# Editing an antibody against an EF-hand protein

The target is an EF-hand domain-containing protein from Heterotrichida.

Target sequence: MEENPQSSALDASPLSPNPEAKPLNAEEIAAFNDILVTYLTRHDTSRLEELFRLFDRNGNGTLSPLEIKTVMEQISGHGFSDDKLQNLLSIVDKNHDGQVDIREFISVMKRLTD

Starting antibody Fv, numbered sequentially along each chain: VH: QVQLQESGPGLVKPSETLSLTCTVSGGSISGILNLWGWIRQPPGKGLEWIGSIFSSGITIYNPSLKSRVTISVDTSKNQFSLKMNSMTAADTAVYYCARARLHFDFDPKPSISLLFDYWGQGTLVTVSS VL: QSALTQPPSVSGAPGQRVAISCTGSSAKIFRNTKIHWYQQLPRTAPKLLIYGSNKRPSGVPDRFSGSQSGTSASLVITGLQPEDEADYFCQSFVKSLPIFVFGTGTKVTVL

Folding the sequences together gives this model.
Amino acid sequence: MEENPQSSALDASPLSPNPEAKPLNAEEIAAFNDILVTYLTRHDTSRLEELFRLFDRNGNGTLSPLEIKTVMEQISGHGFSDDKLQNLLSIVDKNHDGQVDIREFISVMKRLTD
Amino acid sequence: QVQLQESGPGLVKPSETLSLTCTVSGGSISGILNLWGWIRQPPGKGLEWIGSIFSSGITIYNPSLKSRVTISVDTSKNQFSLKMNSMTAADTAVYYCARARLHFDFDPKPSISLLFDYWGQGTLVTVSS
Amino acid sequence: QSALTQPPSVSGAPGQRVAISCTGSSAKIFRNTKIHWYQQLPRTAPKLLIYGSNKRPSGVPDRFSGSQSGTSASLVITGLQPEDEADYFCQSFVKSLPIFVFGTGTKVTVL
């Protein structure tokens, strides 16, 4: 069974939160749900940048693997394996810098609703 | 664990309105990425999706039924409901409520799908004079 | 009227292999999505059996497997058991509409 990176990061930290592992709060969860539901049911692409910012837990303008994993696990309610995450990054991270920029994110989201 | 239970009348007269309620327990109807659905099955026949509702109130309906179906949610009671107007004998079926959830998959390519992971036990609705 | 067609019935003796096809009327049914499968035992509600084309929820035996390619998906039962006698339905979510579509259903008979 694959290790949970969040568990490992917490073991190393003396109570300081990891910004990339910062969970969504109640307002962010409601916004995520509203944006995604509207996007899936009405094909509304106008709020995809807002959705990107919900994934961008440390606010640095790119999405790290840990930020993606943190949000996906919280939203889906179940574990998200490192193998699945690396497969996603190999498809989305076209410049291979280990980060996902907003253009890459929007491109993937638009393809998922085709 | 989430449980769903249908309630409502088992007998409806032709031309009248069916009204069913689904009570959700063991979880909140306001859950992230959850869709609450109604599916029916005429005796000896297959499954037909009727429609679904998000906790936000956004609905999607089977186009063949849309003109006579209304689905609503009451988050304070942890319930969602089905109304279907102008019932006929062809509407006799077992009616199920169910929870749909998102499934993200990345193998081999990214995909988004919806599936029904929890179902109620079903309630038979007979349309008869 | 269903966009997902299944054979009406398949049968096998205990221990044998049976396969159930699920065929879409167009490529759009399967585009950027995964097919899910439900088992409906006699006089019971459907239960999720396979999701994401090939994944088993906890408690589903490994004799059930699924695959998906092009406009077709398949559910395979190896080592057929008497308790596998049930109706089986595939399901898609067609995002472009949007709608849920169930397959026409397949009755599996254990001889």
């Amino acid at each position: 069974m694959e290790e949970n990176p969040q568990s490992s990061a917490l073991d190393a930290s003396p109570l300081s939160p990891n910004p990339e592992a910062k969970p969504l709060n109640a307002e962010e969860i409601a916004a995520f749900n509203d944006i995604l539901v509207t996007y899936l049911t009405r094909h509304d692409t106008s709020r995809l940048e807002e959705l990107f910012r919900l994934f961008d837990r440390n606010g640095n303008g790119t999405l790290s693997p840990l930020e993606i994993k943190t949000v996906m696990e919280q939203i889906s309610g179940h574990g998200f394996s490192d193998d699945k995450l690396q497969n996603l990054l190999s498809i989305v991270d076209k410049n291979h810098d280990g980060q996902v920029d907003i253009r890459e994110f929007i491109s993937v989201m638009k393809r998922l609703t085709d | 664990q989430v449980q769903l239970q249908e309630s409502g009348p088992g007998l409806v007269k032709p031309s009248e309105t069916l009204s069913l309620t689904c009570t959700v327990s063991g979880g909140s109807i306001s859950g992230i990425l959850n869709l609450w659905g109604w599916i029916r099955q005429p005796p000896g026949k297959g499954l037909e999706w009727i429609g679904s509702i998000f906790s936000s109130g956004i609905t999607i309906y089977n186009p063949s039924l849309k003109s006579r179906v209304t689905i609503s949610v009451d988050t304070s009671k942890n319930q969602f409901s089905l109304k279907m107007n102008s019932m006929t004998a062809a509407d006799t079926a077992v009616y199920y409520c169910a929870r749909a959830r998102l499934h993200f998959d990345f193998d081999p390519k990214p995909s988004i799908s919806l599936l029904f992971d929890y179902w109620g036990q079903g309630t038979l609705v007979t349309v008869s004079s | 009227q269903s966009a997902l067609t299944q054979p009406p019935s398949v049968s096998g003796a205990p221990g044998q292999r049976v396969a159930i096809s699920c065929t879409g009327s167009s490529a759009k049914i399967f585009r950027n999505t995964k097919i899910h499968w439900y088992q409906q035992l006699p006089r019971t509600a459907p239960k999720l059996l396979i999701y994401g084309s090939n994944k088993r929820p906890s408690g589903v035996p490994d004799r059930f497997s699924g695959s998906q390619s092009g406009t077709s998906a398949s559910l395979v039962i190896t080592g057929l058991q008497p308790e596998d006698e049930a109706d089986y339905f595939c399901q898609s979510f067609v995002k472009s509409l949007p709608i849920f579509v169930f397959g026409t259903g397949t009755k599996v008979t254990v001889l």

All structures and binding outcomes here are computed predictions, not measurements.

## Trial 1: alanine in place of heavy-chain Arg101, aspartate in place of light-chain Lys95

Arg101 grazes target His78. Lys95 hydrogen-bonds to target His43 and Leu112 and rests against Leu112 and Thr113. In which direction do these edits shift affinity?

Prediction: Downward; affinity likely drops. No reliable pose emerges. Reversing Lys95's charge near the target's acidic C-terminus may hurt, though losing Arg101 could also matter.

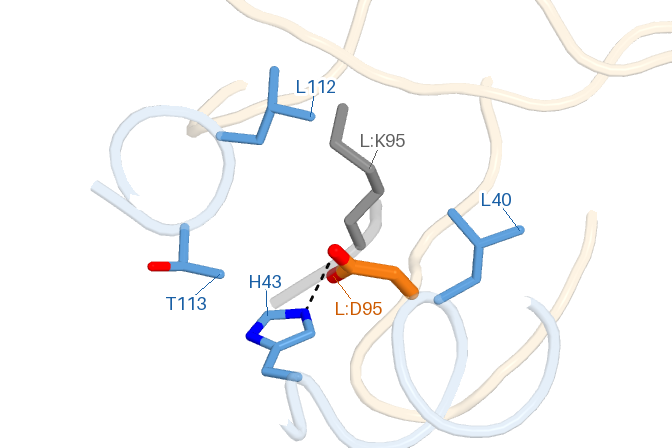
Aspartate (orange) in place of light-chain Lys95 (gray), with target Leu40, His43, Leu112 and Thr113 (blue). Here and below, any dashes link polar atoms that lie close in one sampled model; the text counts only contacts that most of the models share.

## Trial 2: valine in place of heavy-chain Ile32, glutamate in place of light-chain Asn32

Ile32 lies against target Ile29 and Ile75, while Asn32 hydrogen-bonds to the backbone of target Arg111. Do these edits make the binder stickier?

Prediction: No, less sticky. The complex cannot be modelled with confidence. Valine may underfill the hydrophobic patch, or glutamate may suit the backbone partner poorly.

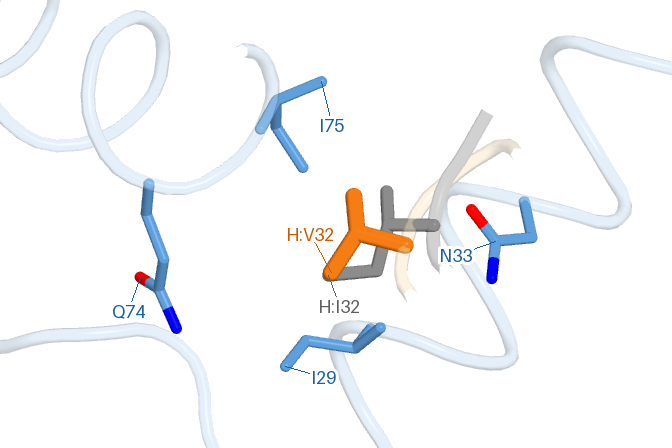
Valine in place of heavy-chain Ile32, with target Ile29, Asn33, Gln74 and Ile75.

## Trial 3: tyrosine in place of heavy-chain Phe106, histidine in place of light-chain Pro98

Phe106 nestles among target Met72, Phe80 and Leu88, and Pro98 touches target Thr41. Which binds more tightly, this variant or the current lead?

Prediction: The current lead, still the starting design. The variant's placement is uncertain. Burying a hydroxyl among nonpolar residues may be costly, but histidine could share the blame.

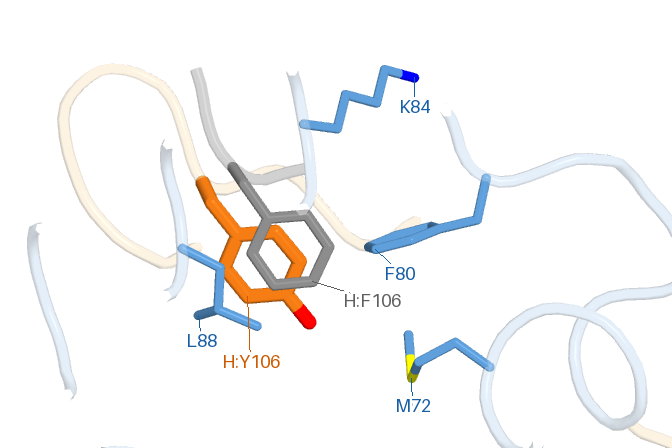
Tyrosine in place of heavy-chain Phe106, laid onto the earlier pose, with target Met72, Phe80, Lys84 and Leu88.

## Trial 4: aspartate in place of heavy-chain His103

His103, in the CDR-H3 loop, has no steady target contact. Would you expect this variant to bind less or more avidly than the current lead?

Prediction: More avidly, and it becomes the lead. Asp103 forms a salt bridge with target Lys84. Heavy-chain Phe104 gains a backbone hydrogen bond to that lysine and reaches target Leu112, while heavy-chain Phe106 trades target Met72 for Asn87. Pairing opposite charges probably helps seat the loop.

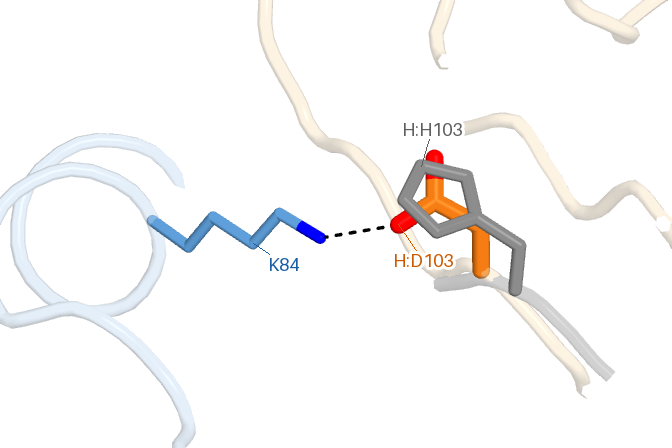
Aspartate in place of heavy-chain His103, with target Lys84.

## Trial 5: valine in place of heavy-chain Ile58, lysine in place of light-chain Ser96

Ile58 rests on target Val37, and Ser96 brushes target His43. Which way does binding move?

Prediction: Upward, so both edits carry forward. Val58 keeps the Val37 contact, and Lys96 reaches target Asp114. A positive charge plausibly suits that acidic end, though neither edit is tested alone.

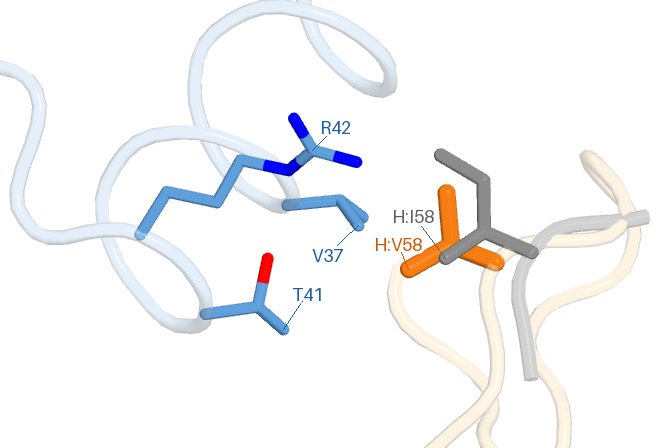
Valine in place of heavy-chain Ile58, with target Val37, Thr41 and Arg42.

## Trial 6: serine in place of heavy-chain Phe104, valine in place of heavy-chain Ile112

Phe104 contacts target Met72 and Leu112, and its backbone bonds to target Lys84. Ile112 touches target Leu40 and Leu112. In which direction does affinity shift?

Prediction: Downward; affinity likely drops sharply. No dependable pose is found. Both edits remove nonpolar bulk, probably leaving the target's hydrophobic surface poorly filled.

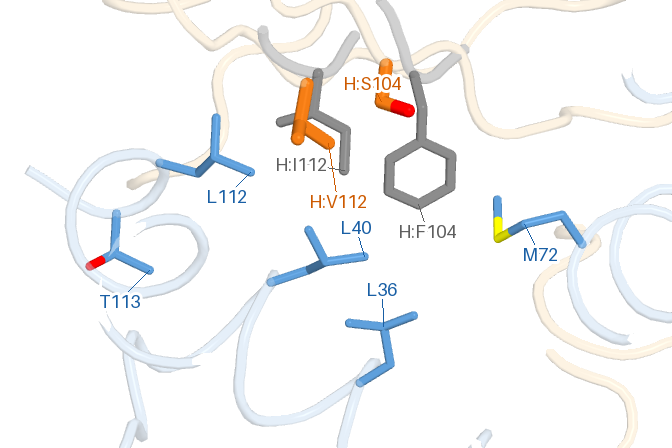
Serine in place of heavy-chain Phe104 and valine in place of heavy-chain Ile112, with target Leu36, Leu40, Met72, Leu112 and Thr113.

## Trial 7: isoleucine in place of heavy-chain Val58, glycine in place of heavy-chain Asp107, proline in place of light-chain Lys95

Val58 touches target Val37, and Asp107 skims target Asn87. Lys95 bonds to the target's Leu112 backbone and leans on Thr113. Is the edited binder stickier?

Prediction: No, less sticky. Ile58 adds target Thr41, and Gly107 makes only glancing contacts. Pro95 gains a backbone bond to target His43 but gives up the lysine's contacts, and heavy-chain Pro110 leaves target Arg111 and Leu112. These losses near the target's C-terminus may outweigh the gains.

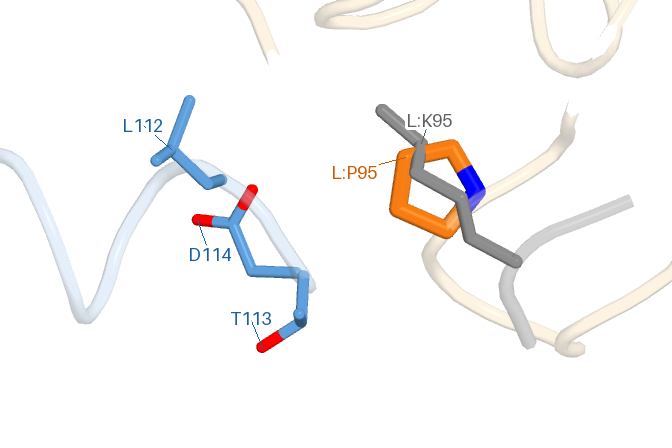
Proline in place of light-chain Lys95, with target Leu112, Thr113 and Asp114.

## Trial 8: threonine in place of heavy-chain Ser111

Ser111 only grazes target Leu112. Which binds more tightly, this variant or the current lead?

Prediction: Neither; they look equivalent, and the lead stays. Threonine also just grazes Leu112, so its extra methyl apparently finds little to do. Heavy-chain Leu33 loses target Ile75 without evident cost.

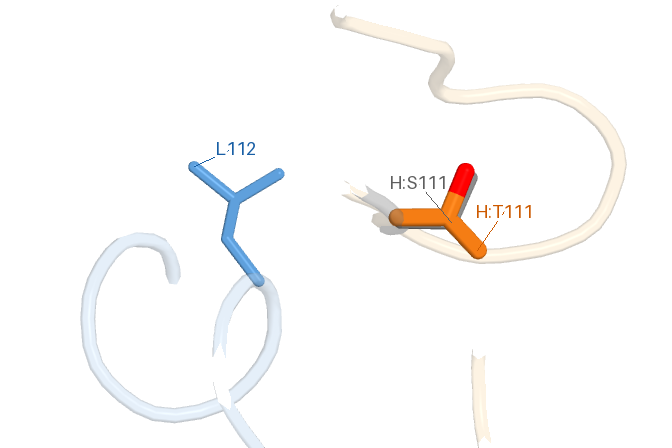
Threonine in place of heavy-chain Ser111, with target Leu112.

## Trial 9: asparagine in place of heavy-chain Asp103, glutamate in place of heavy-chain Asp107, proline in place of heavy-chain Ile112

Asp103 pairs with target Lys84, Asp107 brushes target Asn87, and Ile112 meets target Leu40 and Leu112. Does this variant bind less or more avidly than the current lead?

Prediction: Less avidly. The pose shifts, Asn103 and Glu107 hold no steady contacts, and Pro112 merely skims target Leu112. Losing a salt bridge and hydrophobic packing together probably explains the decline.

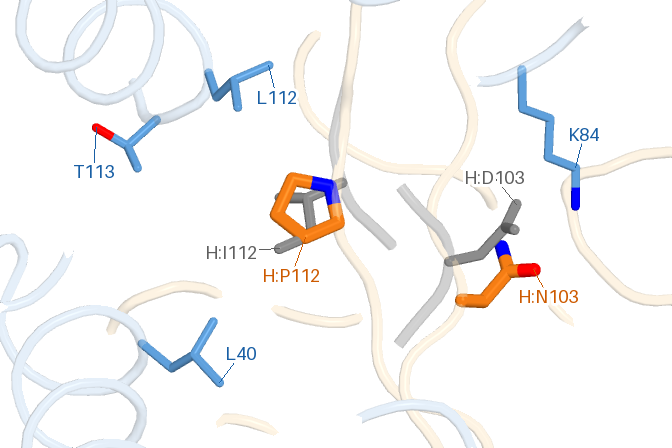
Proline in place of heavy-chain Ile112 and asparagine in place of heavy-chain Asp103, with target Leu40, Lys84, Leu112 and Thr113.

## Trial 10: proline in place of heavy-chain Leu102, tyrosine in place of heavy-chain Ser111

Leu102 lies against target Leu40, while Ser111 grazes target Leu112. Which way does binding move?

Prediction: Upward, and both edits join the lead. Pro102 has no steady contact, Tyr111 still only grazes Leu112, and the heavy-chain Asp103 salt bridge disappears. However, heavy-chain Phe104 moves from target Leu112 onto Phe80 and Lys84. The contacts do not clearly explain the gain; proline may favor a useful loop shape.

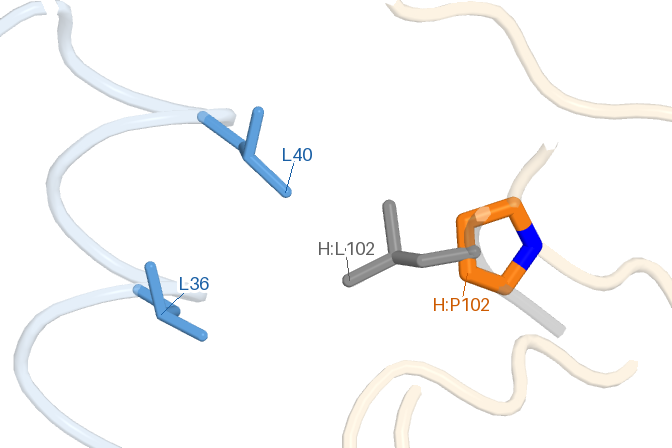
Proline in place of heavy-chain Leu102, with target Leu36 and Leu40.

## Trial 11: leucine in place of heavy-chain Ile60

Ile60, in CDR-H2, now makes only slight contact with target Thr41. In which direction does affinity shift?

Prediction: Neither direction; affinity is likely unchanged, and isoleucine stays. Leucine touches Thr41 just as lightly, suggesting that this peripheral position accepts either shape.

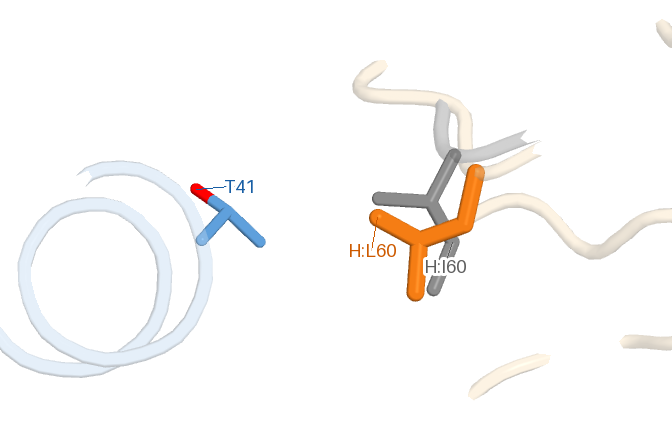
Leucine in place of heavy-chain Ile60, with target Thr41.

## Trial 12: threonine in place of heavy-chain Tyr111, glutamine in place of light-chain Lys55, asparagine in place of light-chain Pro98

Tyr111 brushes target Leu112, Lys55 has no steady partner, and Pro98 rests on target Thr41. Do these edits make the binder stickier?

Prediction: Yes, stickier, and all three carry forward. Asn98 hydrogen-bonds to the Thr41 backbone, while Thr111 and Gln55 remain largely unengaged. The pose shifts: heavy-chain Ile32, Leu33 and Ser55 gain target Phe32, Val37 and Asn33, respectively. The new bond may help, as may removing a charge that initially sat near target Lys84, but no edit is isolated.

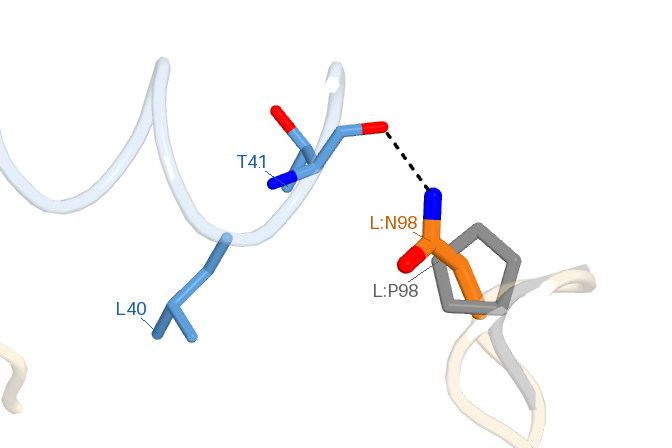
Asparagine in place of light-chain Pro98, with target Leu40 and Thr41 and the earlier binder laid onto the variant's pose.

## Trial 13: histidine in place of heavy-chain Pro102, tryptophan in place of heavy-chain Phe104, tryptophan in place of heavy-chain Thr111

Pro102 now touches target Ser76 and bonds through its backbone to His78. Phe104 sits among target Met72, Ile75, Ser76 and Leu112, and Thr111 skims that leucine. Which binds more tightly, this variant or the current lead?

Prediction: The current lead, by a wide margin. His102 moves to target Leu40, Trp104 adds target Leu36 and Met109, and Trp111 stays peripheral. The pose shifts, and heavy-chain Leu33 loses target Asn33 and Val37. Extra bulk may pry the binder from its seat.

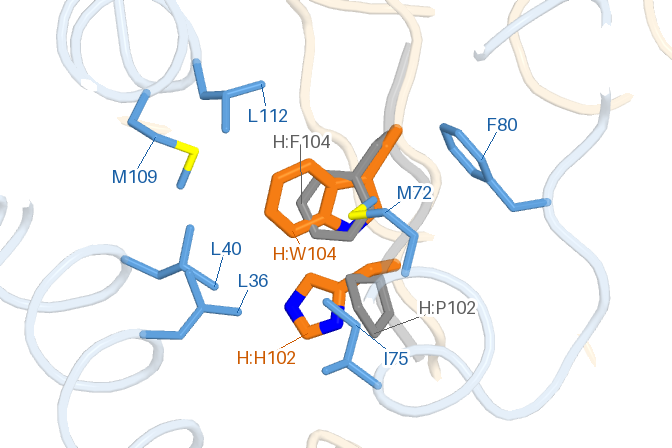
Tryptophan in place of heavy-chain Phe104 and histidine in place of heavy-chain Pro102, with target Leu36, Leu40, Met72, Ile75, Phe80, Met109 and Leu112.

## Trial 14: isoleucine in place of heavy-chain Leu33, glutamine in place of heavy-chain Pro102

Leu33 contacts target Asn33, Leu36 and Val37, and Pro102 meets target Ser76 and His78. Does this variant bind less or more avidly than the current lead?

Prediction: Less avidly. Ile33 exchanges target Val37 for Phe32 and Ile75, and Gln102 swaps target Ser76 for Leu40. Heavy-chain Arg101 turns to target His78, abandoning the Ser76 and Gly77 backbone, and heavy-chain Ser55 releases target Asn33. These broken hydrogen bonds may account for the drop.

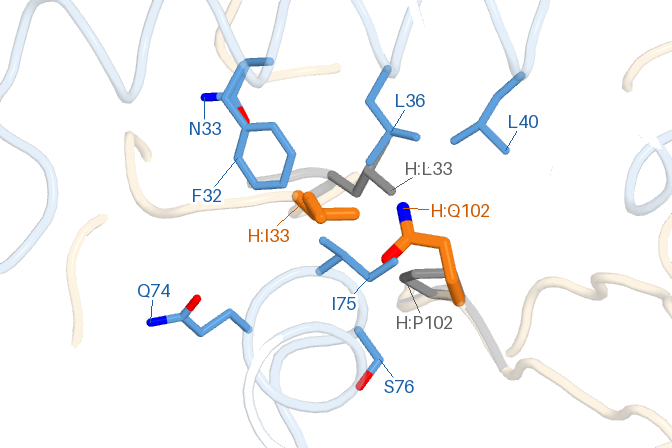
Isoleucine in place of heavy-chain Leu33 and glutamine in place of heavy-chain Pro102, with target Phe32, Asn33, Leu36, Leu40, Gln74, Ile75 and Ser76.

## Trial 15: leucine in place of heavy-chain Pro102

Pro102 sits against target Ser76, its backbone bonded to target His78. Which way does binding move with the original leucine restored?

Prediction: Steeply downward. Leucine keeps those contacts and adds target Leu40 and Ile75. Yet heavy-chain Leu33, Ser55 and Arg101 let go of target Val37, Asn33 and Ser76, respectively. This lone edit suggests that proline's compact, rigid ring positions other residues, which matters more than added packing.

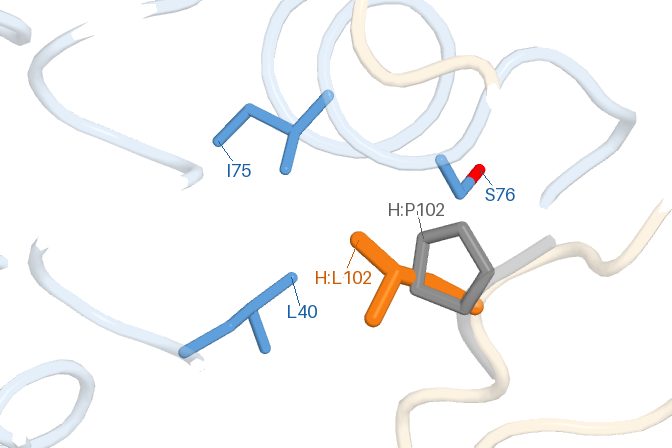
Leucine in place of heavy-chain Pro102, with target Leu40, Ile75 and Ser76.

## Trial 16: methionine in place of heavy-chain Phe104, asparagine in place of heavy-chain Phe106

Both rings touch target Met72 and Leu112. Phe104 also meets target Ile75 and Ser76, while Phe106 reaches target Phe80, Asn87, Leu88 and Val108. In which direction does affinity shift?

Prediction: Downward; affinity likely falls steeply. In a shifted pose, Met104 packs only against target Phe80, and Asn106 touches target Leu88 and bonds to the Asn87 backbone. That bond probably cannot repay the lost aromatic packing.

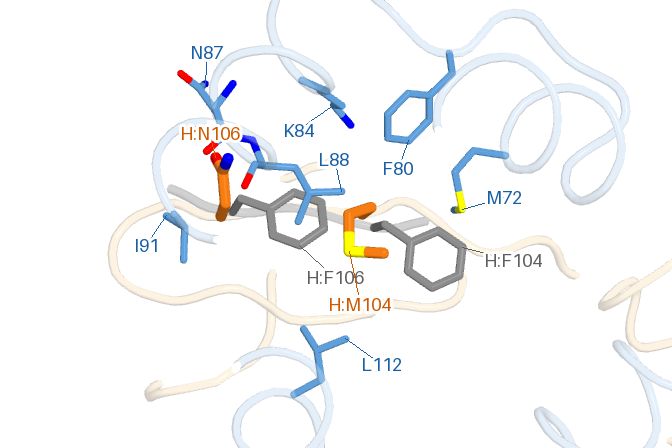
Asparagine in place of heavy-chain Phe106 and methionine in place of heavy-chain Phe104, with target Met72, Phe80, Lys84, Asn87, Leu88, Ile91 and Leu112.

## The overall best design

The trial 12 design has a confidently modelled interface and is predicted to bind far better than the start. It carries heavy-chain Val58, Pro102, Asp103 and Thr111, and light-chain Gln55, Lys96 and Asn98.

Final sequence: VH: QVQLQESGPGLVKPSETLSLTCTVSGGSISGILNLWGWIRQPPGKGLEWIGSIFSSGVTIYNPSLKSRVTISVDTSKNQFSLKMNSMTAADTAVYYCARARPDFDFDPKPTISLLFDYWGQGTLVTVSS VL: QSALTQPPSVSGAPGQRVAISCTGSSAKIFRNTKIHWYQQLPRTAPKLLIYGSNQRPSGVPDRFSGSQSGTSASLVITGLQPEDEADYFCQSFVKKLNIFVFGTGTKVTVL

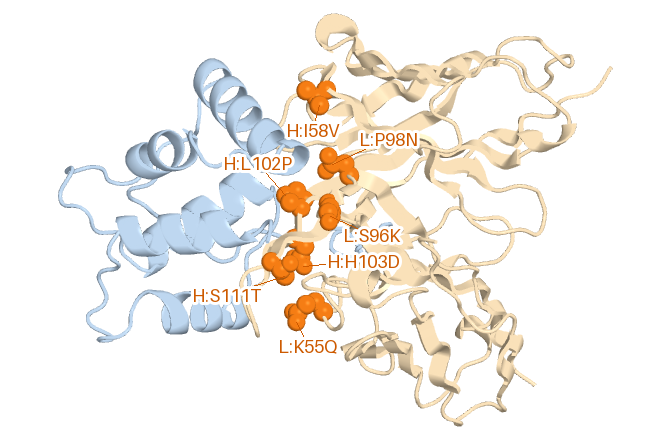
The final complex, with the target pale blue, the binder pale orange and side chains that differ from the start as orange spheres.

## What this target wants from a binder

The predictions favor a hydrophobic core supplied by CDR-H3. Heavy-chain Phe104 and Phe106 fill the surface around target Met72, Ile75, Phe80, Leu88, Val108 and Leu112, supported by heavy-chain Pro110 and Ile112. Heavy-chain Ile32, Leu33, Phe54 and Val58 cover the target helix from Ile29 to Thr41.

Single edits give the clearest support to heavy-chain Pro102, probably for loop shape, and to an acidic heavy-chain Asp103 facing target Lys84. The favored model also has polar anchors: heavy-chain Arg101 and light-chain Lys95 and Asn98 bond to the target's backbone, heavy-chain Ser55 to target Asn33, and heavy-chain Arg99 and Tyr118 to target Asp11. Heavy-chain positions 60 and 111 tolerate conservative swaps.

The predictions argue against replacing heavy-chain Pro102 with a longer side chain. They also disfavor shrinking, enlarging or adding polarity to the core phenylalanines, trimming heavy-chain Ile112, or removing light-chain Lys95, although those edits come only in combination. Avoid adding a local contact at the expense of the pose that holds the others together.